# Mutating a minibinder against a bacterial PIN domain

The target is a bacterial protein containing a PIN domain. Its binding site is largely helical, with hydrophobic side chains lying among charged ones and with loops and strands alongside.

Target sequence: MQEENLILIDTGPIVALFDKDDRYHTQCLEILKEMREPLVTTWPVLTECFYLLNFSWEVQDSLWLFIRRGGIEIYHLGQDLLIRCHELMKQYSDLPMDLADATLVALADFLEVHKVFTLDHKDFSIYRFKQKKRFTLIPSII

Starting 72-residue minibinder: MDEISKRIDELADQLRSGSVDQDAIREAIAEAREKLEKAPDGSDEEHLLEIRLLELLSIYRKSQSGELPDDF

Structure prediction before any mutation:
């Protein structure tokens, strides 16, 4: 049996899942139906999600329930991840890298997780973690 | 009242306590899929049932592995 790794999830796929009018809604829904690995994210990512979904309390409530029911795990950021996020944002200041992306890349370093569920292939194809390793992007094609 | 939602909360609680009923999860998944087939295309009902199905699948997959993330 193949060991399953965690998958990091970015703002785009979360918003796409909970906003049925999102251009990528069906694609992200189908990906999640087949996904076997646990999804992990960070509070900065979720802060973006709740902001973008603020058009409907019912939608935000649905996201809350999904999280509370274990659909997405939240990784607690400690001091070491804080320092790493600062270093990453300095390294990628020319893009620029936002805080949510920084927390995901820092988490990849810490957990040695290489898979990310994101719609921002441009930025995530540039980011490197742990001695210049590349992310495996989900979906592989936008 | 959303009966699937209430059932999912019960199953999630059982999973957290380490004692979830595999047959109950499978039954809830089957029920959610059946209701989803009957839901009008593009409706809010369809969307809600799709999210409920994802929640059930997540609980089911976690009940099969028993593993926690590496860094707990």
């Amino acid at each position: 049996m193949q060991e399953e790794n965690l998958i990091l999830i970015d703002t785009g796929p979360i918003v796409a899942l909970f906003d049925k009018d999102d251009r990528y809604h069906t694609q992200c829904l189908e990906i999640l139906k087949e996904m076997r690995e646990p999804l992990v994210t960070t509070w900065p990512v979720l802060t973006e999600c709740f902001y973008l979904l603020n058009f409907s309390w019912e939608v935000q409530d649905s996201l809350w329930l999904f999280i509370r029911r274990g659909g997405i795990e939240i990784y607690h950021l400690g001091q070491d991840l804080l320092i790493r996020c600062h270093e990453l944002m300095k390294q990628y200041s020319d893009l620029p890298m936002d805080l949510a992306d920084a927390t995901l890349v820092a988490l990849a370093d810490f957990l040695e997780v290489h898979k990310v569920f994101t719609l921002d292939h441009k930025d995530f194809s540039i980011y490197r973690f742990k001695q210049k390793k590349r992310f495996t992007l989900i979906p592989s094609i936008i | 009242m959303d009966e699937i939602s209430k059932r999912i909360d019960e199953l999630a609680d059982q999973l957290r306590s380490g004692s979830v009923d595999q047959d109950a999860i499978r039954e809830a998944i089957a029920e959610a899929r059946e209701k989803l087939e009957k839901a009008p295309d593009g409706s809010d009902e369809e969307h809600l049932l799709e999210i409920r199905l994802l929640e059930l699948l997540s609980i089911y997959r976690k009940s099969q592995s028993g593993e926690l993330p590496d860094d707990f």

Every structure here is computed, and every gain, loss or tie in binding is an estimate rather than a measurement. Each mutant alters the working design, meaning the best binder so far.

## 1. G42M/L54N

Q: What is the expected affinity change for G42M/L54N?

A: A large decrease, with no reliable bound structure. The binder's loop residue Gly42 only grazes target Lys20, whereas Leu54, in helix 3, nestles against target Leu17, Leu29, Leu32, Lys33 and Phe66. Polar asparagine probably suits that oily patch badly, though the methionine may contribute to the loss.

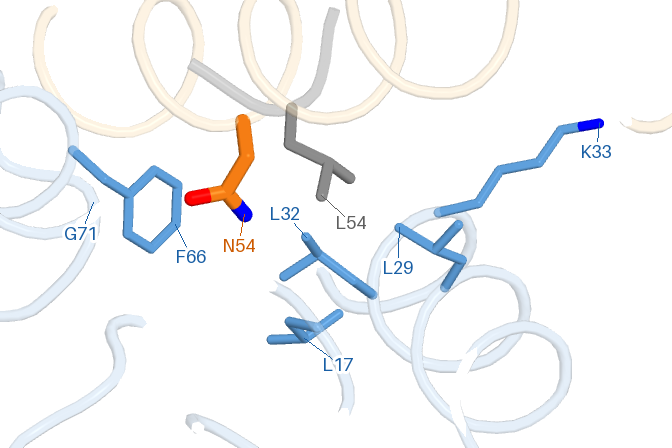
L54N near target Leu17, Leu29, Leu32 and Phe66, with the old side chain gray, the new one orange and target residues blue. Throughout, dashed lines are the polar contacts of just the one model drawn; only those that persist from model to model count as bonds in the text.

## 2. I51T/S58T

Q: Does I51T/S58T compromise binding?

A: Yes, severely, in the prediction, and the binder finds no convincing placement. In its helix 3, Ile51 rests on target Leu17 and Phe18, and Ser58 hydrogen-bonds to the backbone of target Gly70. Threonine could offer too little hydrophobic surface at 51, too much bulk at 58, or both.

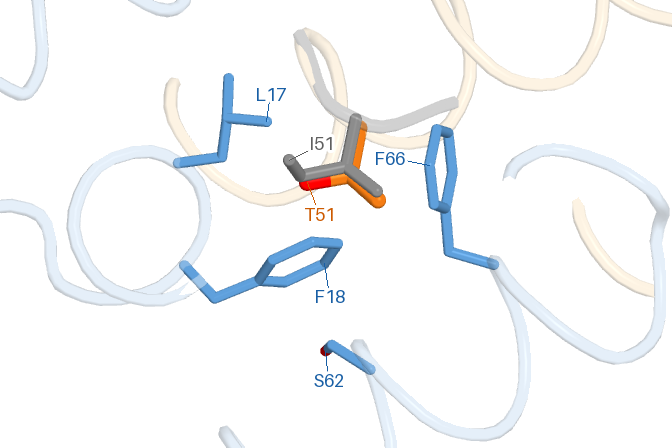
I51T beside target Leu17, Phe18, Ser62 and Phe66.

## 3. K62Q/E67M

Q: Is K62Q/E67M a predicted improvement or a regression?

A: A regression. Glutamine keeps binder Lys62's hydrogen bond to the target Gly70 backbone but loses its salt bridge with target Glu73. Binder loop position 67 makes no lasting contact either way, and binder His47 moves its hydrogen bond from the backbone of target Leu17 to that of Phe18. The missing charge is a plausible cause, though not isolated here.

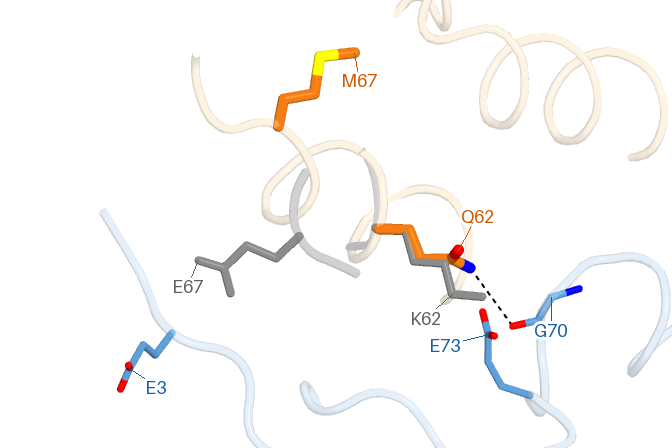
K62Q/E67M with target Glu3, Gly70 and Glu73.

## 4. S58G

Q: Is S58G likely to make the binder stickier?

A: No, likely far less sticky, and the complex cannot be modelled with confidence. Glycine removes the hydroxyl that binder Ser58 can offer the target Gly70 backbone. It also tends to loosen helices, so both effects may matter.

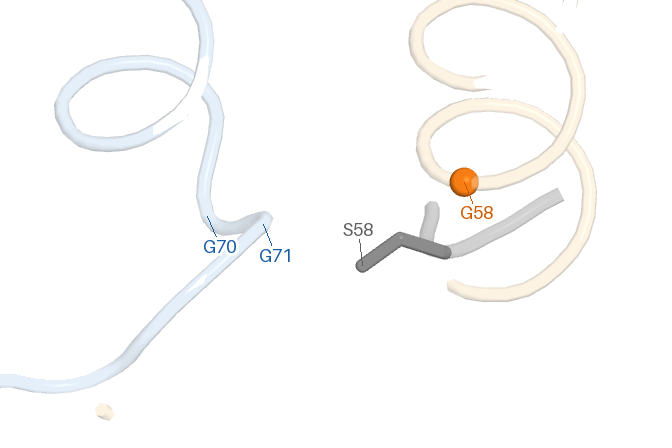
S58G next to target Gly70 and Gly71.

## 5. E55Q/K62S

Q: How would you characterise the outcome of E55Q/K62S?

A: Predicted binding is badly impaired, leaving no trustworthy pose. Binder Glu55, in helix 3, lies against target Phe66 and forms a salt bridge with target Arg69, while binder Lys62 pairs with target Glu73. Both replacements are neutral, so lost charge pairing probably contributes.

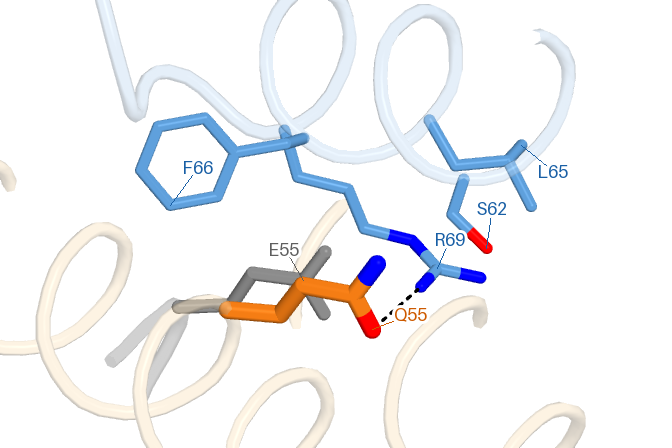
E55Q among target Ser62, Leu65, Phe66 and Arg69.

## 6. S65H

Q: Where does S65H land relative to the working design?

A: On par in predicted binding, and it is not kept. Neither serine nor histidine at this helix 3 position holds a steady target contact, which may explain the tolerance. Binder Arg61 gains packing against target Met35, and binder Leu68 against target Pro38 and Glu73, without evident benefit.

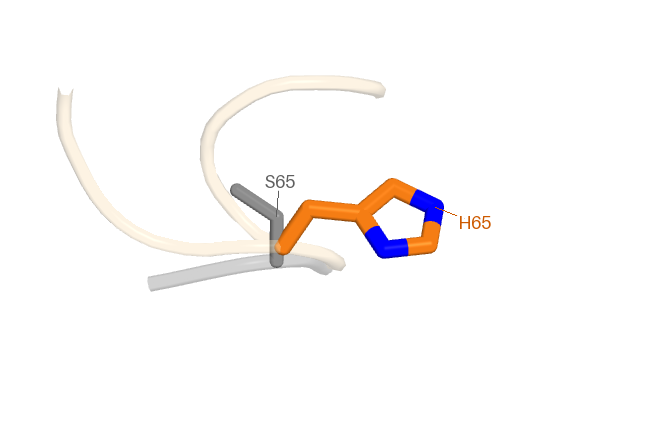
S65H, with no target residue close enough to be drawn.

## 7. E50F/I59Y

Q: What affinity change is expected for E50F/I59Y?

A: A steep drop, and the binder's placement becomes uncertain. In its helix 3, Glu50 leans on target Leu29, and Ile59 just brushes target Arg69. An aromatic ring may crowd either position, but the pair cannot show which.

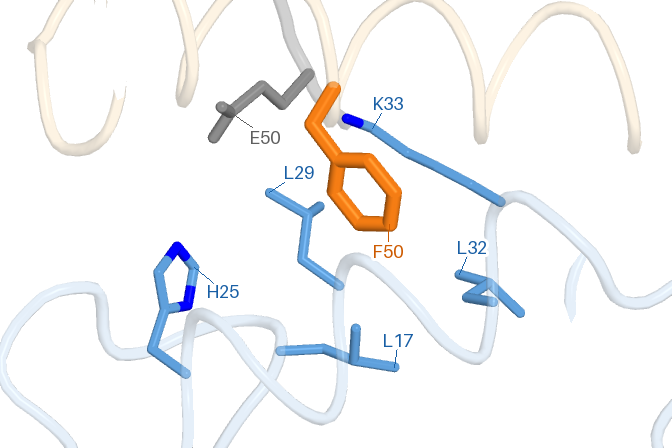
E50F near target His25, Leu29, Leu32 and Lys33.

## 8. K62L

Q: Does K62L compromise predicted binding?

A: Yes, heavily. Leucine touches target Gly70 but makes neither lysine's hydrogen bond to it nor the salt bridge with target Glu73. Binder His47, Ser58 and Arg61 also lose hydrogen bonds to the backbones of target Leu17, Gly70 and Lys33, respectively. This suggests that binder Lys62 helps seat the whole helix.

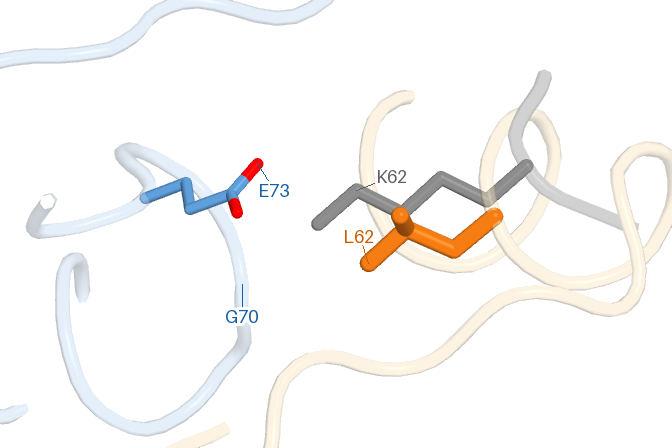
K62L beside target Gly70 and Glu73.

## 9. D9E/L54G

Q: For modelled binding, is D9E/L54G a step forward or back?

A: A long step back, with no dependable complex. Binder Asp9, in helix 1, forms a salt bridge with target Arg69, and glutamate keeps its charge on a longer arm. Glycine at binder position 54 removes all side-chain cover from the target's hydrophobic patch. That looks the likelier cause, although D9E is not tested alone.

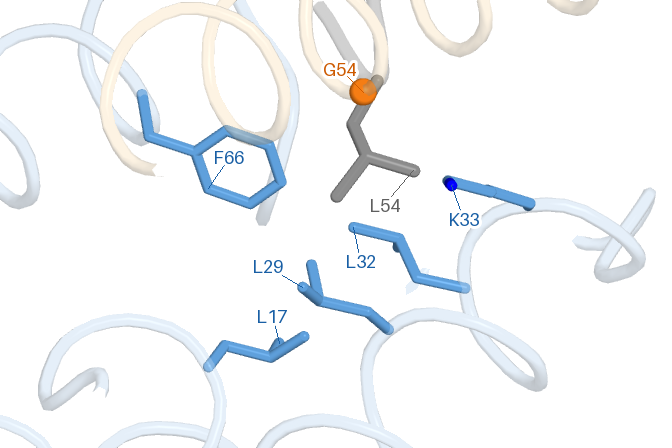
L54G facing target Leu17, Leu29, Leu32, Lys33 and Phe66.

## 10. S5L

Q: Is S5L likely to make the binder stickier?

A: No, likely less sticky. Binder Ser5, in helix 1, hydrogen-bonds to target Arg69 through both backbone and side chain. Leucine loses those bonds and scarcely reaches the arginine, whose charged tip presumably prefers an oxygen-bearing partner.

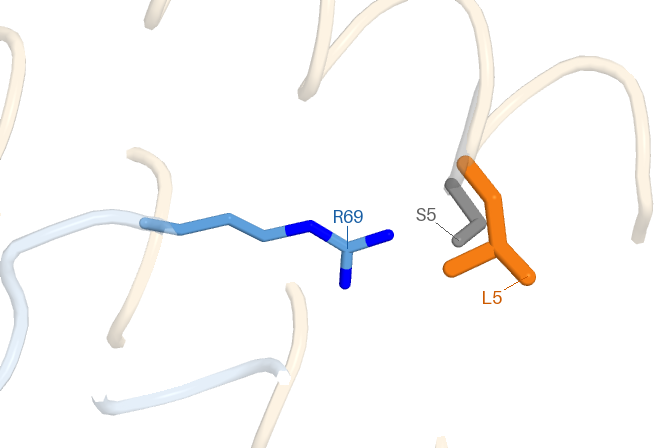
S5L near target Arg69.

## 11. I59D/R61Y

Q: How does I59D/R61Y affect binding?

A: It is predicted to impair it greatly, and no credible pose emerges. Binder Ile59 has only a glancing contact with target Arg69, but Arg61, also in helix 3, hydrogen-bonds to the backbones of target Lys33 and Met35. Tyrosine probably cannot reproduce that arrangement, and aspartate, a poor helix former, may add to the damage.

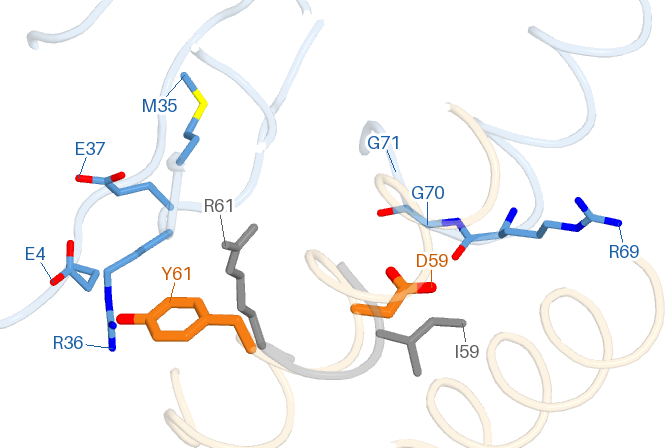
I59D/R61Y laid onto the earlier design's pose, near target Met35, Arg36, Arg69 and Gly70.

## 12. I8A/I59L

Q: Where does I8A/I59L land relative to the working design?

A: Below it in predicted binding. Alanine at binder position 8 still sits against target Arg69, and leucine at 59 skims that arginine as isoleucine does. Binder Arg52 gains a hydrogen bond to target Ser62, while binder His47 loses its bond to the target Leu17 backbone. These contacts do not clearly explain the decline.

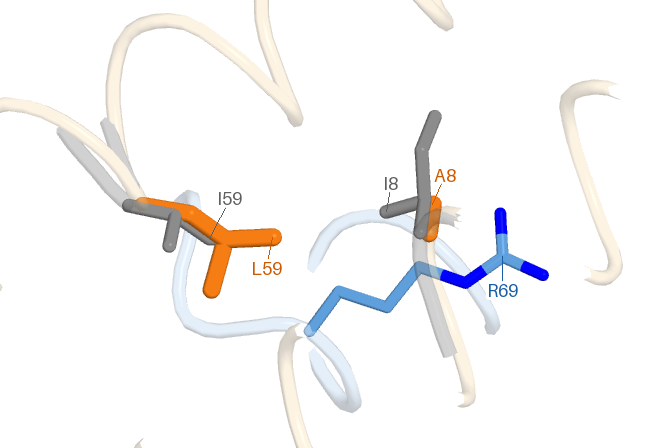
I8A/I59L around target Arg69.

## 13. L54K

Q: What is the expected affinity change for L54K?

A: A large decrease, with no well-defined binding mode. This mutant isolates binder position 54, replacing the leucine that covers target Leu17, Leu29, Leu32 and Phe66 with a charge that is costly to bury. Together with the asparagine and glycine mutants, it suggests that the patch needs a substantial hydrophobic side chain.

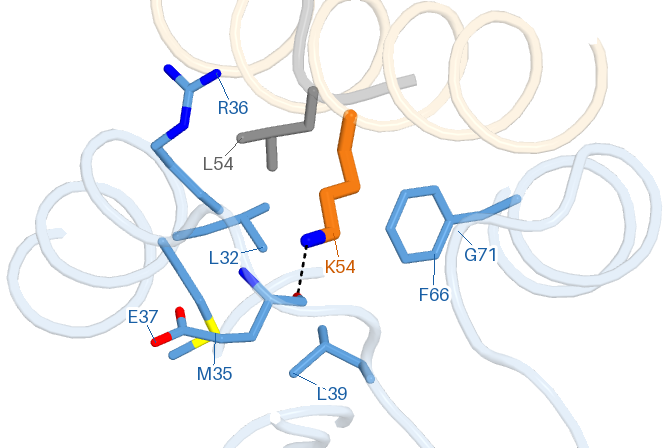
L54K near target Leu32, Met35, Leu39 and Phe66.

## 14. K62S

Q: Does K62S compromise binding?

A: Yes, the predicted loss is severe. Short serine holds neither of lysine's target partners, Gly70 and Glu73, and binder His47 loses its bond to the target Leu17 backbone. This mutation could by itself account for the E55Q/K62S result. Reach and charge both seem to matter, since the glutamine mutant keeps the Gly70 bond and suffers less.

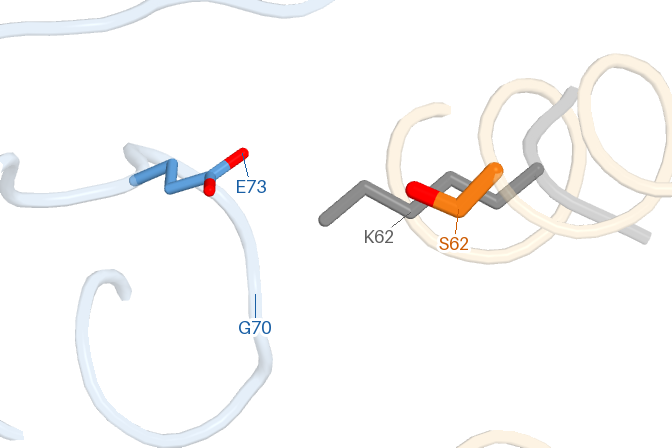
K62S with target Gly70 and Glu73.

## 15. R16Q

Q: Is R16Q a predicted improvement or a regression?

A: Neither; it performs on par and is not carried forward. Glutamine gives up the hydrogen bond from binder Arg16, in helix 1, to the target Arg68 backbone, while binder Glu50 gains one to target His25. The old bond may be dispensable, or the new one may compensate.

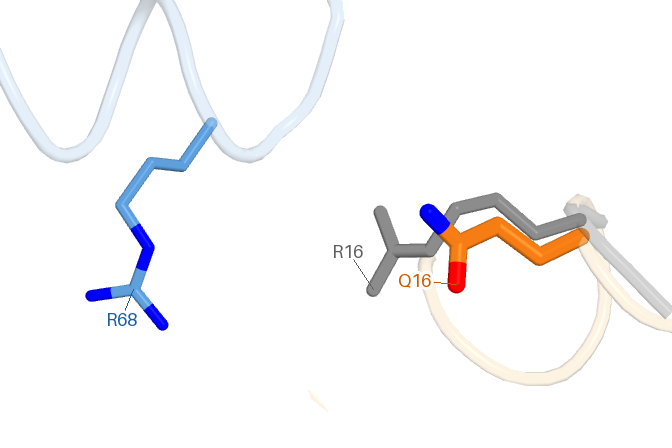
R16Q near target Arg68.

## 16. S5E

Q: Is S5E likely to make the binder stickier?

A: Yes, likely stickier, and it becomes the working design. Glutamate keeps the binder's backbone hydrogen bond to target Arg69 and turns serine's side-chain bond into a salt bridge. Given the decline with leucine, this position appears to reward a polar partner for the arginine, especially an acidic one.

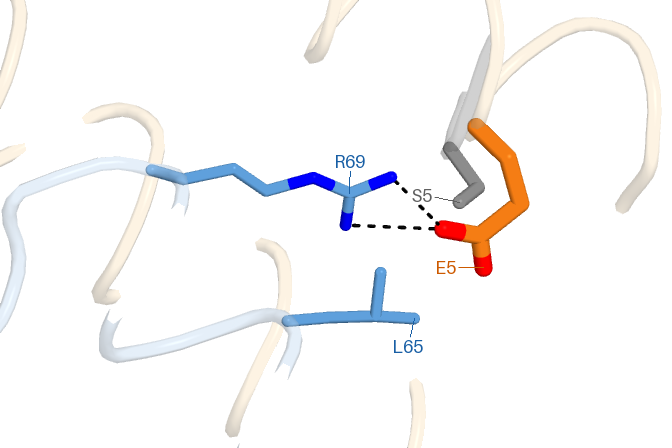
S5E beside target Leu65 and Arg69.

## 17. E50N/R52H

Q: How would you characterise the outcome of E50N/R52H?

A: Predicted binding improves over the S5E design, and both mutations are kept. Binder Asn50 retains glutamate's contact with target Leu29 and adds a hydrogen bond to target Lys33. Binder Arg52 holds a positive charge near target Arg69, so the mostly neutral histidine, which only grazes it, may ease repulsion. Elsewhere, binder Phe72 settles onto target Val40, Glu73 and Tyr75, while binder Glu5 and Ala12 lose their contacts with Arg69. Neither mutation can be credited alone.

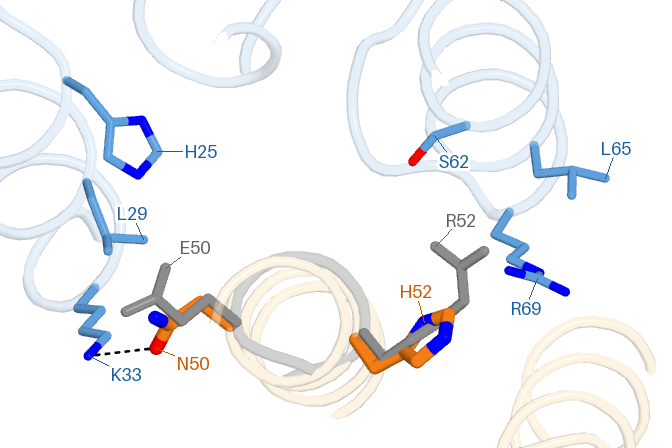
E50N/R52H with target His25, Leu29, Lys33 and Arg69.

## What this target wants

The best design overall is S5E/E50N/R52H, which has a confidently modelled interface and is predicted to bind better than the starting binder.

Final sequence: MDEIEKRIDELADQLRSGSVDQDAIREAIAEAREKLEKAPDGSDEEHLLNIHLLELLSIYRKSQSGELPDDF

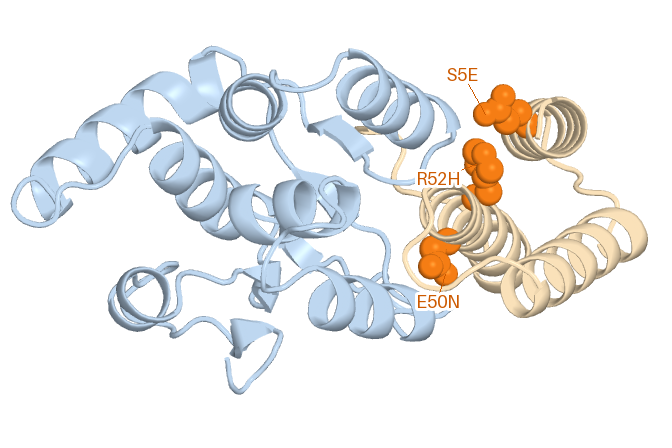
The final complex, with the target pale blue, the binder pale orange and side chains that differ from the start as orange spheres.

The predictions favor an interface carried by binder helix 3. They most clearly support hydrophobic Leu54 on the target's leucines and Phe66, small polar Ser58 at the target Gly70 backbone, and long, positive Lys62 reaching target Gly70 and Glu73. Binder Ile51, Glu55 and Arg61 also look worth keeping, though they are changed only in double mutants.

Around target Arg69, the predictions favor acidic partners such as binder Asp9 and Glu55. Glutamate at binder position 5 helps when introduced, although its salt bridge is absent from the final model. Asn50 and His52 are favored as a pair, and binder positions 16 and 65 tolerate the substitutions tried.

The modelled results argue against polar, charged or missing side chains at binder position 54, glycine at 58, neutral replacements at 62 and leucine at 5.